The binder covers a surface of a Deinococcus DNA-binding protein made up of several helical segments and their adjoining loops, one of them rich in glycine.

The target sequence is: MSQSKADLSIPRAVQDNACEGLRLREEHGFGGTEVGEHMAEQLAAGGALSEEEVRHVAQYFPRHAHDNLGQTGEGGDKPSRGYIAWLLWGGDEGRAWSEKAVAALDGEE

The starting design, a helical minibinder of 67 residues, is: QRLSKYAEPYVEELVDVAQDYLEAGMTIEEYAEMVRRSVRRDPNRRYLEKVIERAARRLAAEQAAAQ

Folding the sequences together gives this model.
């Protein structure tokens, strides 16, 4: 009986989103936490996550769906903290990927 | 016993994104209620309610320190 073999390789788009989140966090001096920064560094490095790690990524998004994911109001160019954090965790592509991966893992029970 | 240290990263994430709303004029209590409603159907809702309460206390402490 094999260990779960759901493909947990990090898609390029997810790696790119993590990189962009890190860039914005550095540029603005805000957005995300140290945990989010560490996750983004992991995602940006590529490779694959463990089952536990991908489940952690997937849990982020629904618990933060209420966040401000845009820019500041009229005339503002600054991304919101919620947008930067969203990118650190892989962005929309990270959400889609991690949810698919978790569904595959749960289907293998 | 206190909220598990494994909950601390979730608390920190809520505190971080709360600033977007607080800057827009939402009170800490309004923010906490918004988050409670958004996680109402989460299987871990009771745990998350404790996390939200801890985040609200952290935000209040930070506001007091900023004076």
């Amino acid at each position: 009986m094999s260990q779960s073999k759901a493909d947990l390789s990090i898609p390029r788009a997810v790696q790119d989103n993590a990189c962009e989140g890190l860039r914005l966090r550095e540029e603005h001096g805000f957005g995300g936490t140290e945990v989010g920064e560490h996750m983004a560094e992991q995602l940006a490095a590529g490779g694959a996550l463990s089952e536990e790690e991908v489940r952690h990524v997937a849990q982020y998004f629904p618990r933060h769906a209420h966040d401000n994911l845009g820019q500041t109001g009229e005339g503002g160019d600054k991304p919101s903290r919620g947008y930067i954090a969203w990118l650190l965790w892989g962005g929309d592509e990270g959400r889609a990927w991690s949810e698919k991966a978790v569904a595959a893992l749960d289907g293998e029970e | 016993q206190r909220l598990s240290k494994y909950a601390e990263p979730y608390v920190e994430e809520l505190v971080d994104v709360a600033q977007d709303y607080l800057e827009a004029g939402m009170t800490i209590e309004e923010y906490a209620e918004m988050v409670r409603r958004s996680v109402r159907r989460d299987p871990n809702r009771r745990y998350l309610e404790k996390v939200i309460e801890r985040a609200a206390r952290r935000l209040a402490a930070e506001q007091a320190a900023a004076q």

No experimental measurements are involved; all structures and binding effects are computational predictions. Each candidate is made from, and compared with, the best design so far, called the parent sequence. Mutated positions always belong to the binder.

The first candidate carries S38I, at a second-helix serine that rests against target H66. Assuming the binder acquires this mutation, the complex is predicted to be about as stable as before. Isoleucine meets the same histidine and binder Y10 gains contact with target R63, apparently to little benefit, so serine stays.

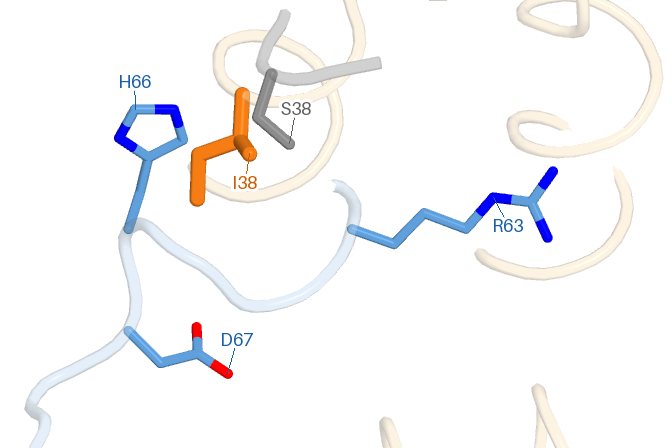
S38I is shown near target R63, H66 and D67, with the old side chain gray, the new one orange and target residues blue. The close-ups each come from a single predicted structure, whose polar contacts are dashed; the description keeps to bonds found in a majority of the models.

M34R replaces a second-helix methionine that only grazes target H66. The predicted effect is that binding gets neither stronger nor weaker. The variant cannot be placed reliably on the target, leaving the arginine's contacts unknown, and it is not carried forward.

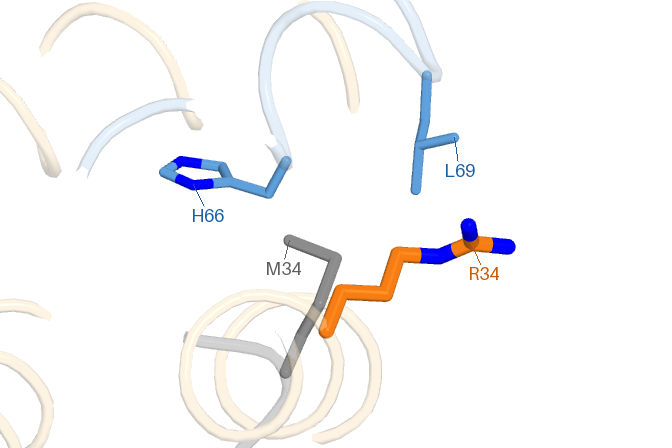
M34R is shown with target H66 and L69.

The next candidate combines R2P and N44R in loops with A32V in the second helix. Of the original residues, only N44 reaches the target, brushing R63. This variant is expected to bind less tightly than the parent sequence and is dropped. Its placement is uncertain, and no single mutation can be blamed.

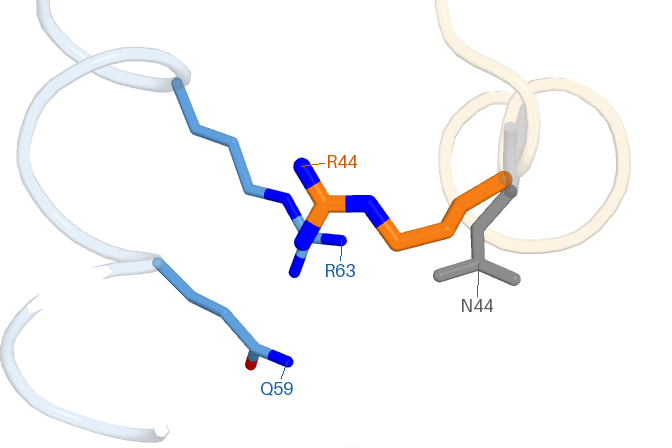
N44R is overlaid on the parent pose beside target Q59 and R63.

E23K reverses the charge of a first-helix glutamate that forms a salt bridge with target R81. Predicted affinity is diminished, so E23 stays. No dependable pose emerges, but lysine would presumably turn an attraction to the arginine into a repulsion.

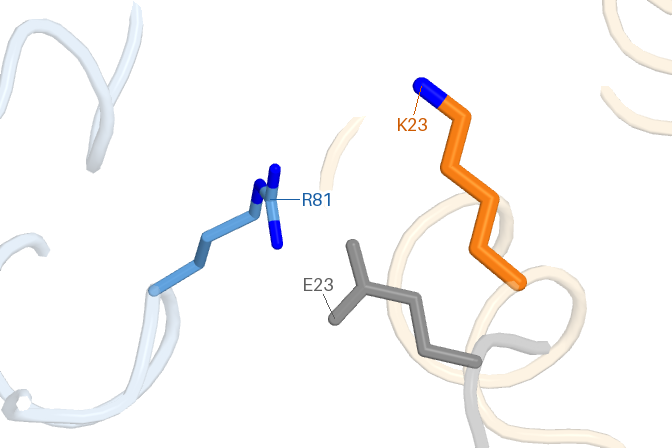
E23K is overlaid on the parent pose beside target R81.

E12A trims a first-helix glutamate in marginal contact with target T33. With this mutation, the modelled complex is about as stable as before. Alanine settles against T33, which suggests that the carboxylate contributes little here. The parent sequence is unchanged.

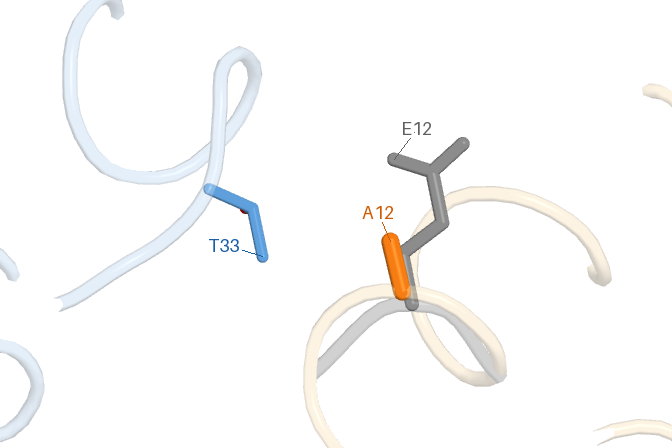
E12A is shown with target T33.

E12D, V17L and Q19M together alter the first helix, where E12 skims target T33, V17 lies against target D67 and Q19 against target R81. The expected effect is weaker binding, and the set is discarded. Without a reliable pose, the shorter acid, the bulkier leucine and the lost amide all remain possible causes.

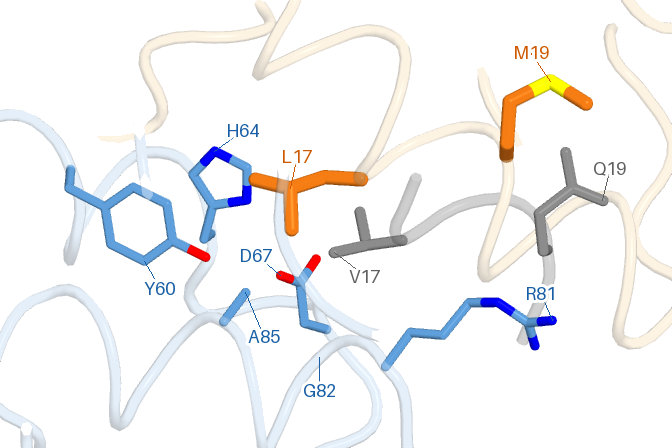
V17L and Q19M are overlaid on the parent pose among target Y60, H64, D67, R81, G82 and A85.

Another candidate joins P9D, D16E and L48H. In the first helix, P9 touches target V35, while D16 lies against target G32 and R81 and hydrogen-bonds to the G32 backbone. L48, in the third helix, rests on target R63. The variant is predicted to bind more tightly and becomes the parent sequence.

E16 now hydrogen-bonds to the backbones of target G31 and G32 and forms a salt bridge with R81. D9 keeps the V35 contact and adds a hydrogen bond to target H56, whereas H48 has no steady partner. Binder Y6 gains target H56, Y10 trades its hydrogen bond to target Q59 for contact with R63, and V17 and D20 lose target D67 and S80, respectively. Glutamate's longer reach plausibly helps, although the three mutations cannot be credited separately.

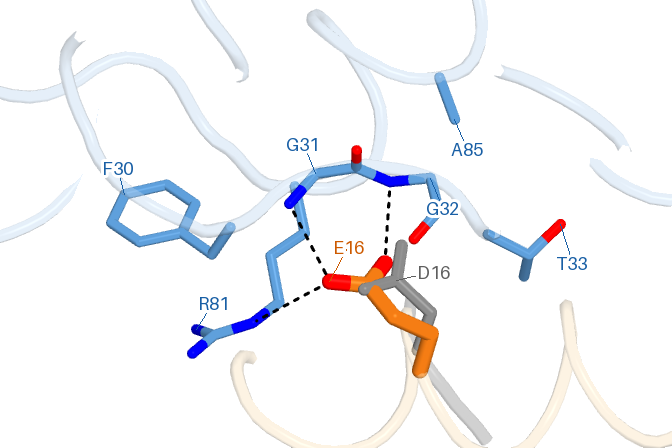
D16E is shown with target F30, G31, G32, T33, R81 and A85.

E16R replaces the glutamate that links the target's glycine-rich loop to R81. Computed affinity falls below that of the parent sequence, which is kept. The bound arrangement is unresolved, but arginine probably cannot accept the same hydrogen bonds and would bring a positive charge close to R81.

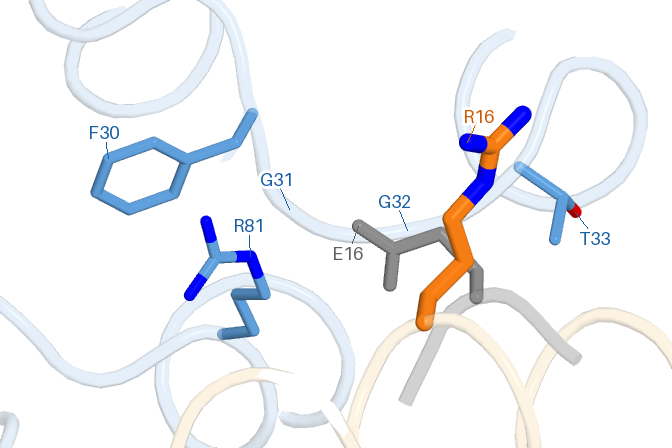
E16R is shown with target F30, G31, G32, T33 and R81.

Y10K changes the first-helix tyrosine that leans on target R63. Should the binder acquire it, the complex is predicted to be far less stable, so it is rejected. No trustworthy pose is available. A charged amine may be poorly tolerated at a partly buried site next to an arginine.

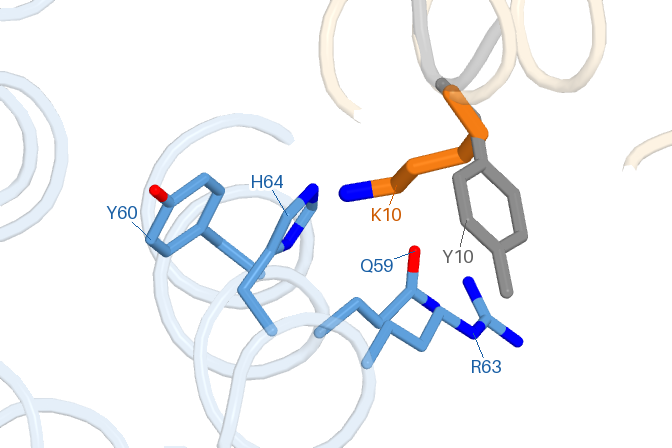
Y10K is shown with target Q59, Y60, R63 and H64.

E16Q puts an amide in place of the carboxylate that engages target G31, G32 and R81. The modelled effect is that binding weakens, and E16 is retained. The variant's contacts are uncertain, but since glutamine has nearly the same size, the negative charge appears to matter.

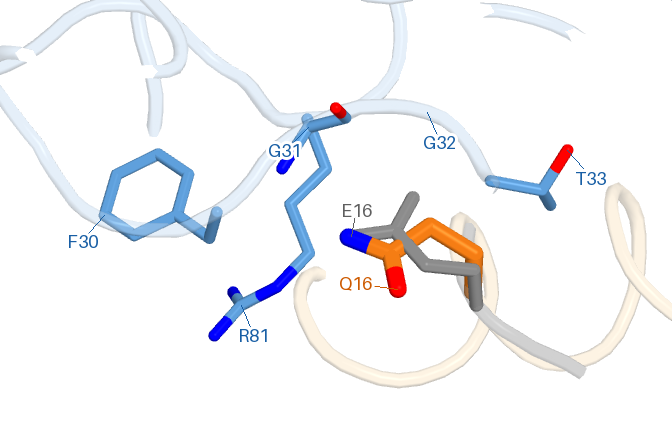
E16Q is shown with target F30, G31, G32, T33 and R81.

E13D shortens a first-helix glutamate lying against target T33 and Y60. The variant is computed to bind about as tightly as the parent sequence and is not adopted. Aspartate keeps the Y60 contact and hydrogen-bonds to T33, while binder V39 gains target R63. Either acid seems adequate in this setting.

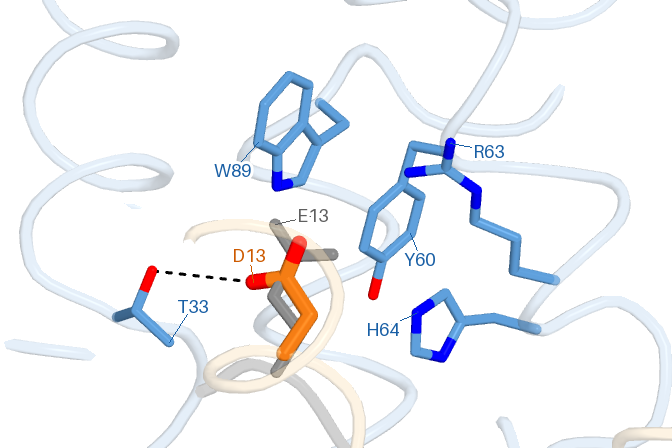
E13D is shown with target T33, Y60, R63, H64 and W89.

Y10L substitutes leucine for the tyrosine resting on target R63. Predicted affinity is greatly improved, and this candidate becomes the parent sequence. Leucine nestles among target H56, Q59, Y60, R63 and W89. Binder E13 also gains contact with W89 and hydrogen bonds to it and to the backbone of target G36. A compact nonpolar side chain probably fits this largely aromatic pocket better than bulky tyrosine or charged lysine, letting the helix seat more closely.

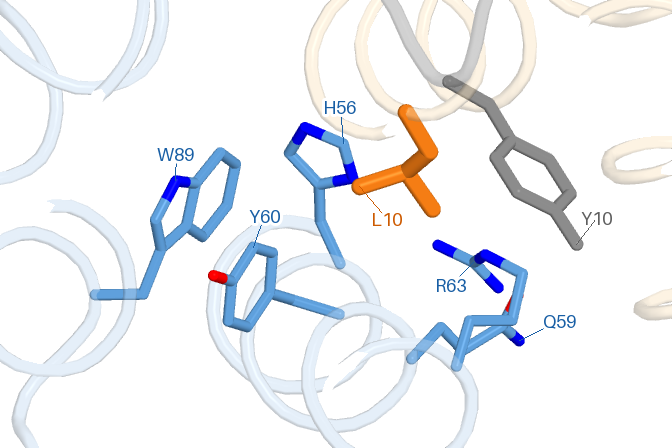
Y10L is shown with target H56, Q59, Y60, R63 and W89.

D9L makes the neighboring aspartate, which touches target V35, hydrophobic. With leucine there, the complex is expected to be far less stable, and D9 stays. The V35 contact persists, but hydrogen bonds from binder E13 to target W89 and from binder Y47 to target Q59 disappear. The larger residue may disturb how the binder sits, or the lost charge may matter.

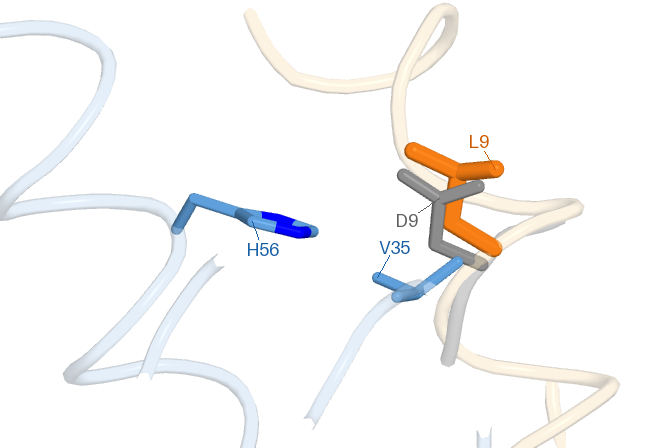
D9L is shown with target V35 and H56.

E13D is tried again, now that E13 touches target Y60 and hydrogen-bonds to T33, W89 and the G36 backbone. The predicted effect is little change in binding, so the parent sequence stands. Aspartate retains only T33 and Y60, and binder L10 loses target H56, Y60 and W89. A new salt bridge from binder K5 to target E52 and a contact from V17 to target H64 may compensate.

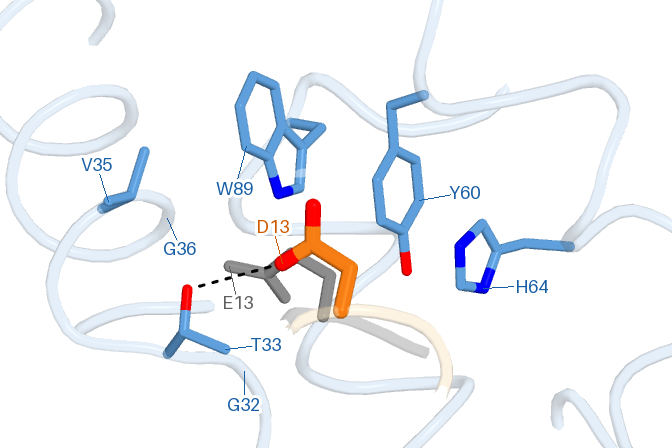
E13D is shown with target G32, T33, V35, G36, Y60, H64 and W89.

Q19L replaces the first-helix glutamine lying along target R81. The variant is modelled as binding more tightly and becomes the parent sequence. Leucine keeps that contact, perhaps better suiting the aliphatic stem of the arginine. Binder E13 also gains contact with target G32 and a hydrogen bond to the T33 backbone, while Y47 loses its bond to target Q59.

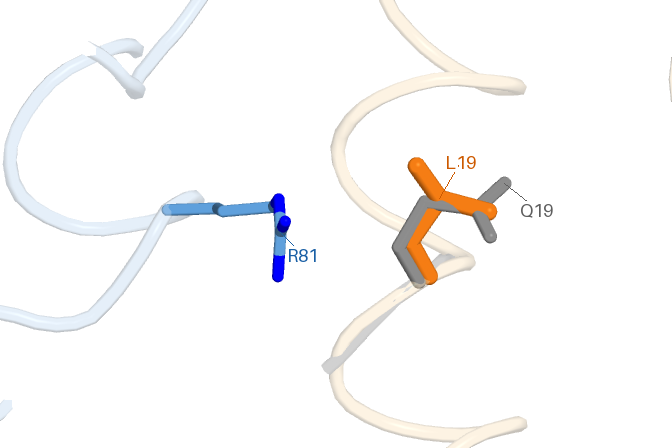
Q19L is shown with target R81.

M34R returns in this background, where the methionine sits against target H66. Computed affinity is improved, and the mutation joins the parent sequence. Arginine itself only brushes H66, while binder V17 moves from target R81 to H64 and G82. The arginine's own contacts do not explain the gain, which may be indirect.

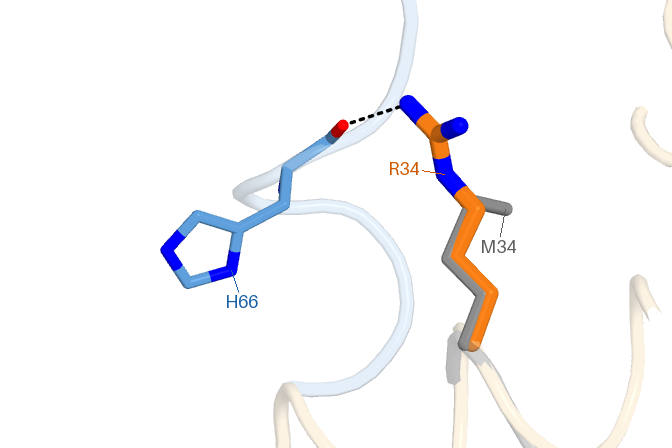
M34R is shown with target H66.

I52G removes a third-helix side chain that rests against target R63. Assuming the binder takes on this mutation, the predicted complex is far less stable, and I52 is kept. The variant has no well-defined pose. Glycine would remove the support for R63 and could also destabilize the binder's helix.

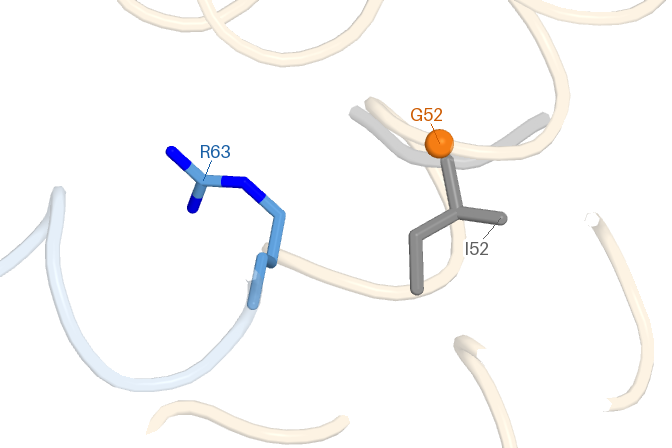
I52G is overlaid on the parent pose beside target R63.

E13D is now applied where E13 contacts target G32, T33, V35 and W89, with hydrogen bonds to the T33 and W89 side chains and the T33 and G36 backbones. The expected effect is much weaker binding, so glutamate stays. Aspartate only bonds to T33 and touches Y60. Binder L10 loses target H56, Q59 and Y60, although Y6 gains a hydrogen bond to target E52. The shorter acid probably cannot span this fuller network, but similar losses are tolerated in an earlier background, so the contacts explain the size of the effect only in part.

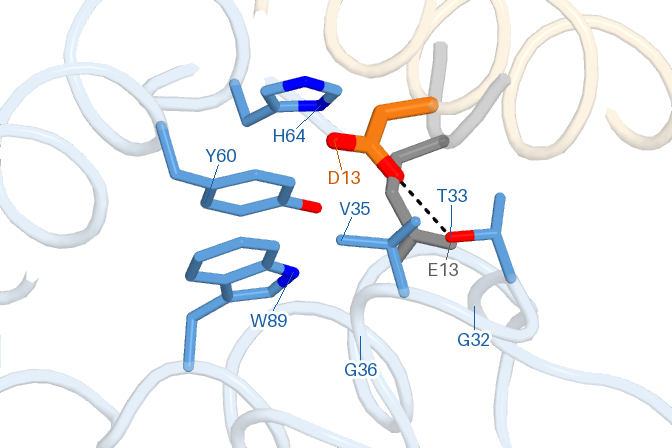
E13D is shown with target G32, T33, V35, G36, Y60, H64 and W89.

The best design overall carries P9D, Y10L, D16E, Q19L, M34R and L48H. Its interface is modelled with confidence, and it is predicted to bind far better than the starting design.

Its sequence is: QRLSKYAEDLVEELVEVALDYLEAGMTIEEYAERVRRSVRRDPNRRYHEKVIERAARRLAAEQAAAQ

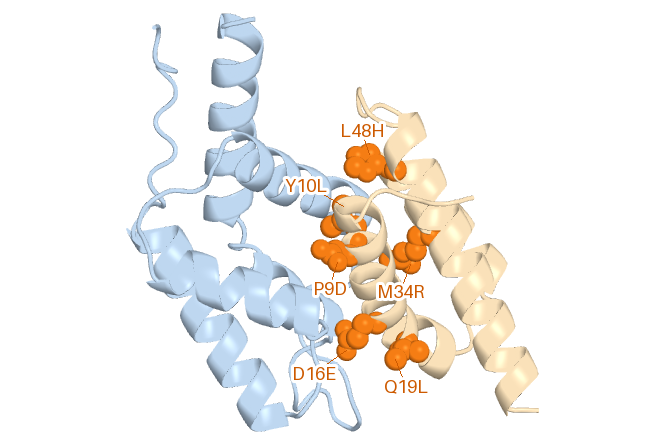
The final complex is shown with the target pale blue, the binder pale orange and the side chains that differ from the start as orange spheres.

The predictions favor a binder whose first helix carries most of the interface. Position 10 is best served by a compact hydrophobic residue, leucine, in the pocket formed by target H56, Q59, Y60, R63 and W89. Glutamate at 13 reaches target T33, G36 and W89, and glutamate at 16 links the target's glycine-rich loop to R81. That arginine also pairs with binder D20 and E23 and has L19 alongside it. From the other helices, binder V35, V39, H48, V51 and I52 surround target R63, while arginine at 34 is favored only in the later background.

The predictions disfavor positive charge at binder positions 10, 16 and 23, a neutral amide at 16, leucine in place of aspartate at 9, and glycine at 52. Positions 12 and 38 tolerate the single mutations tried in the starting design. Such tolerance can depend on the rest of the sequence, however, and the shorter acid at 13, harmless in earlier designs, is best avoided in the final interface.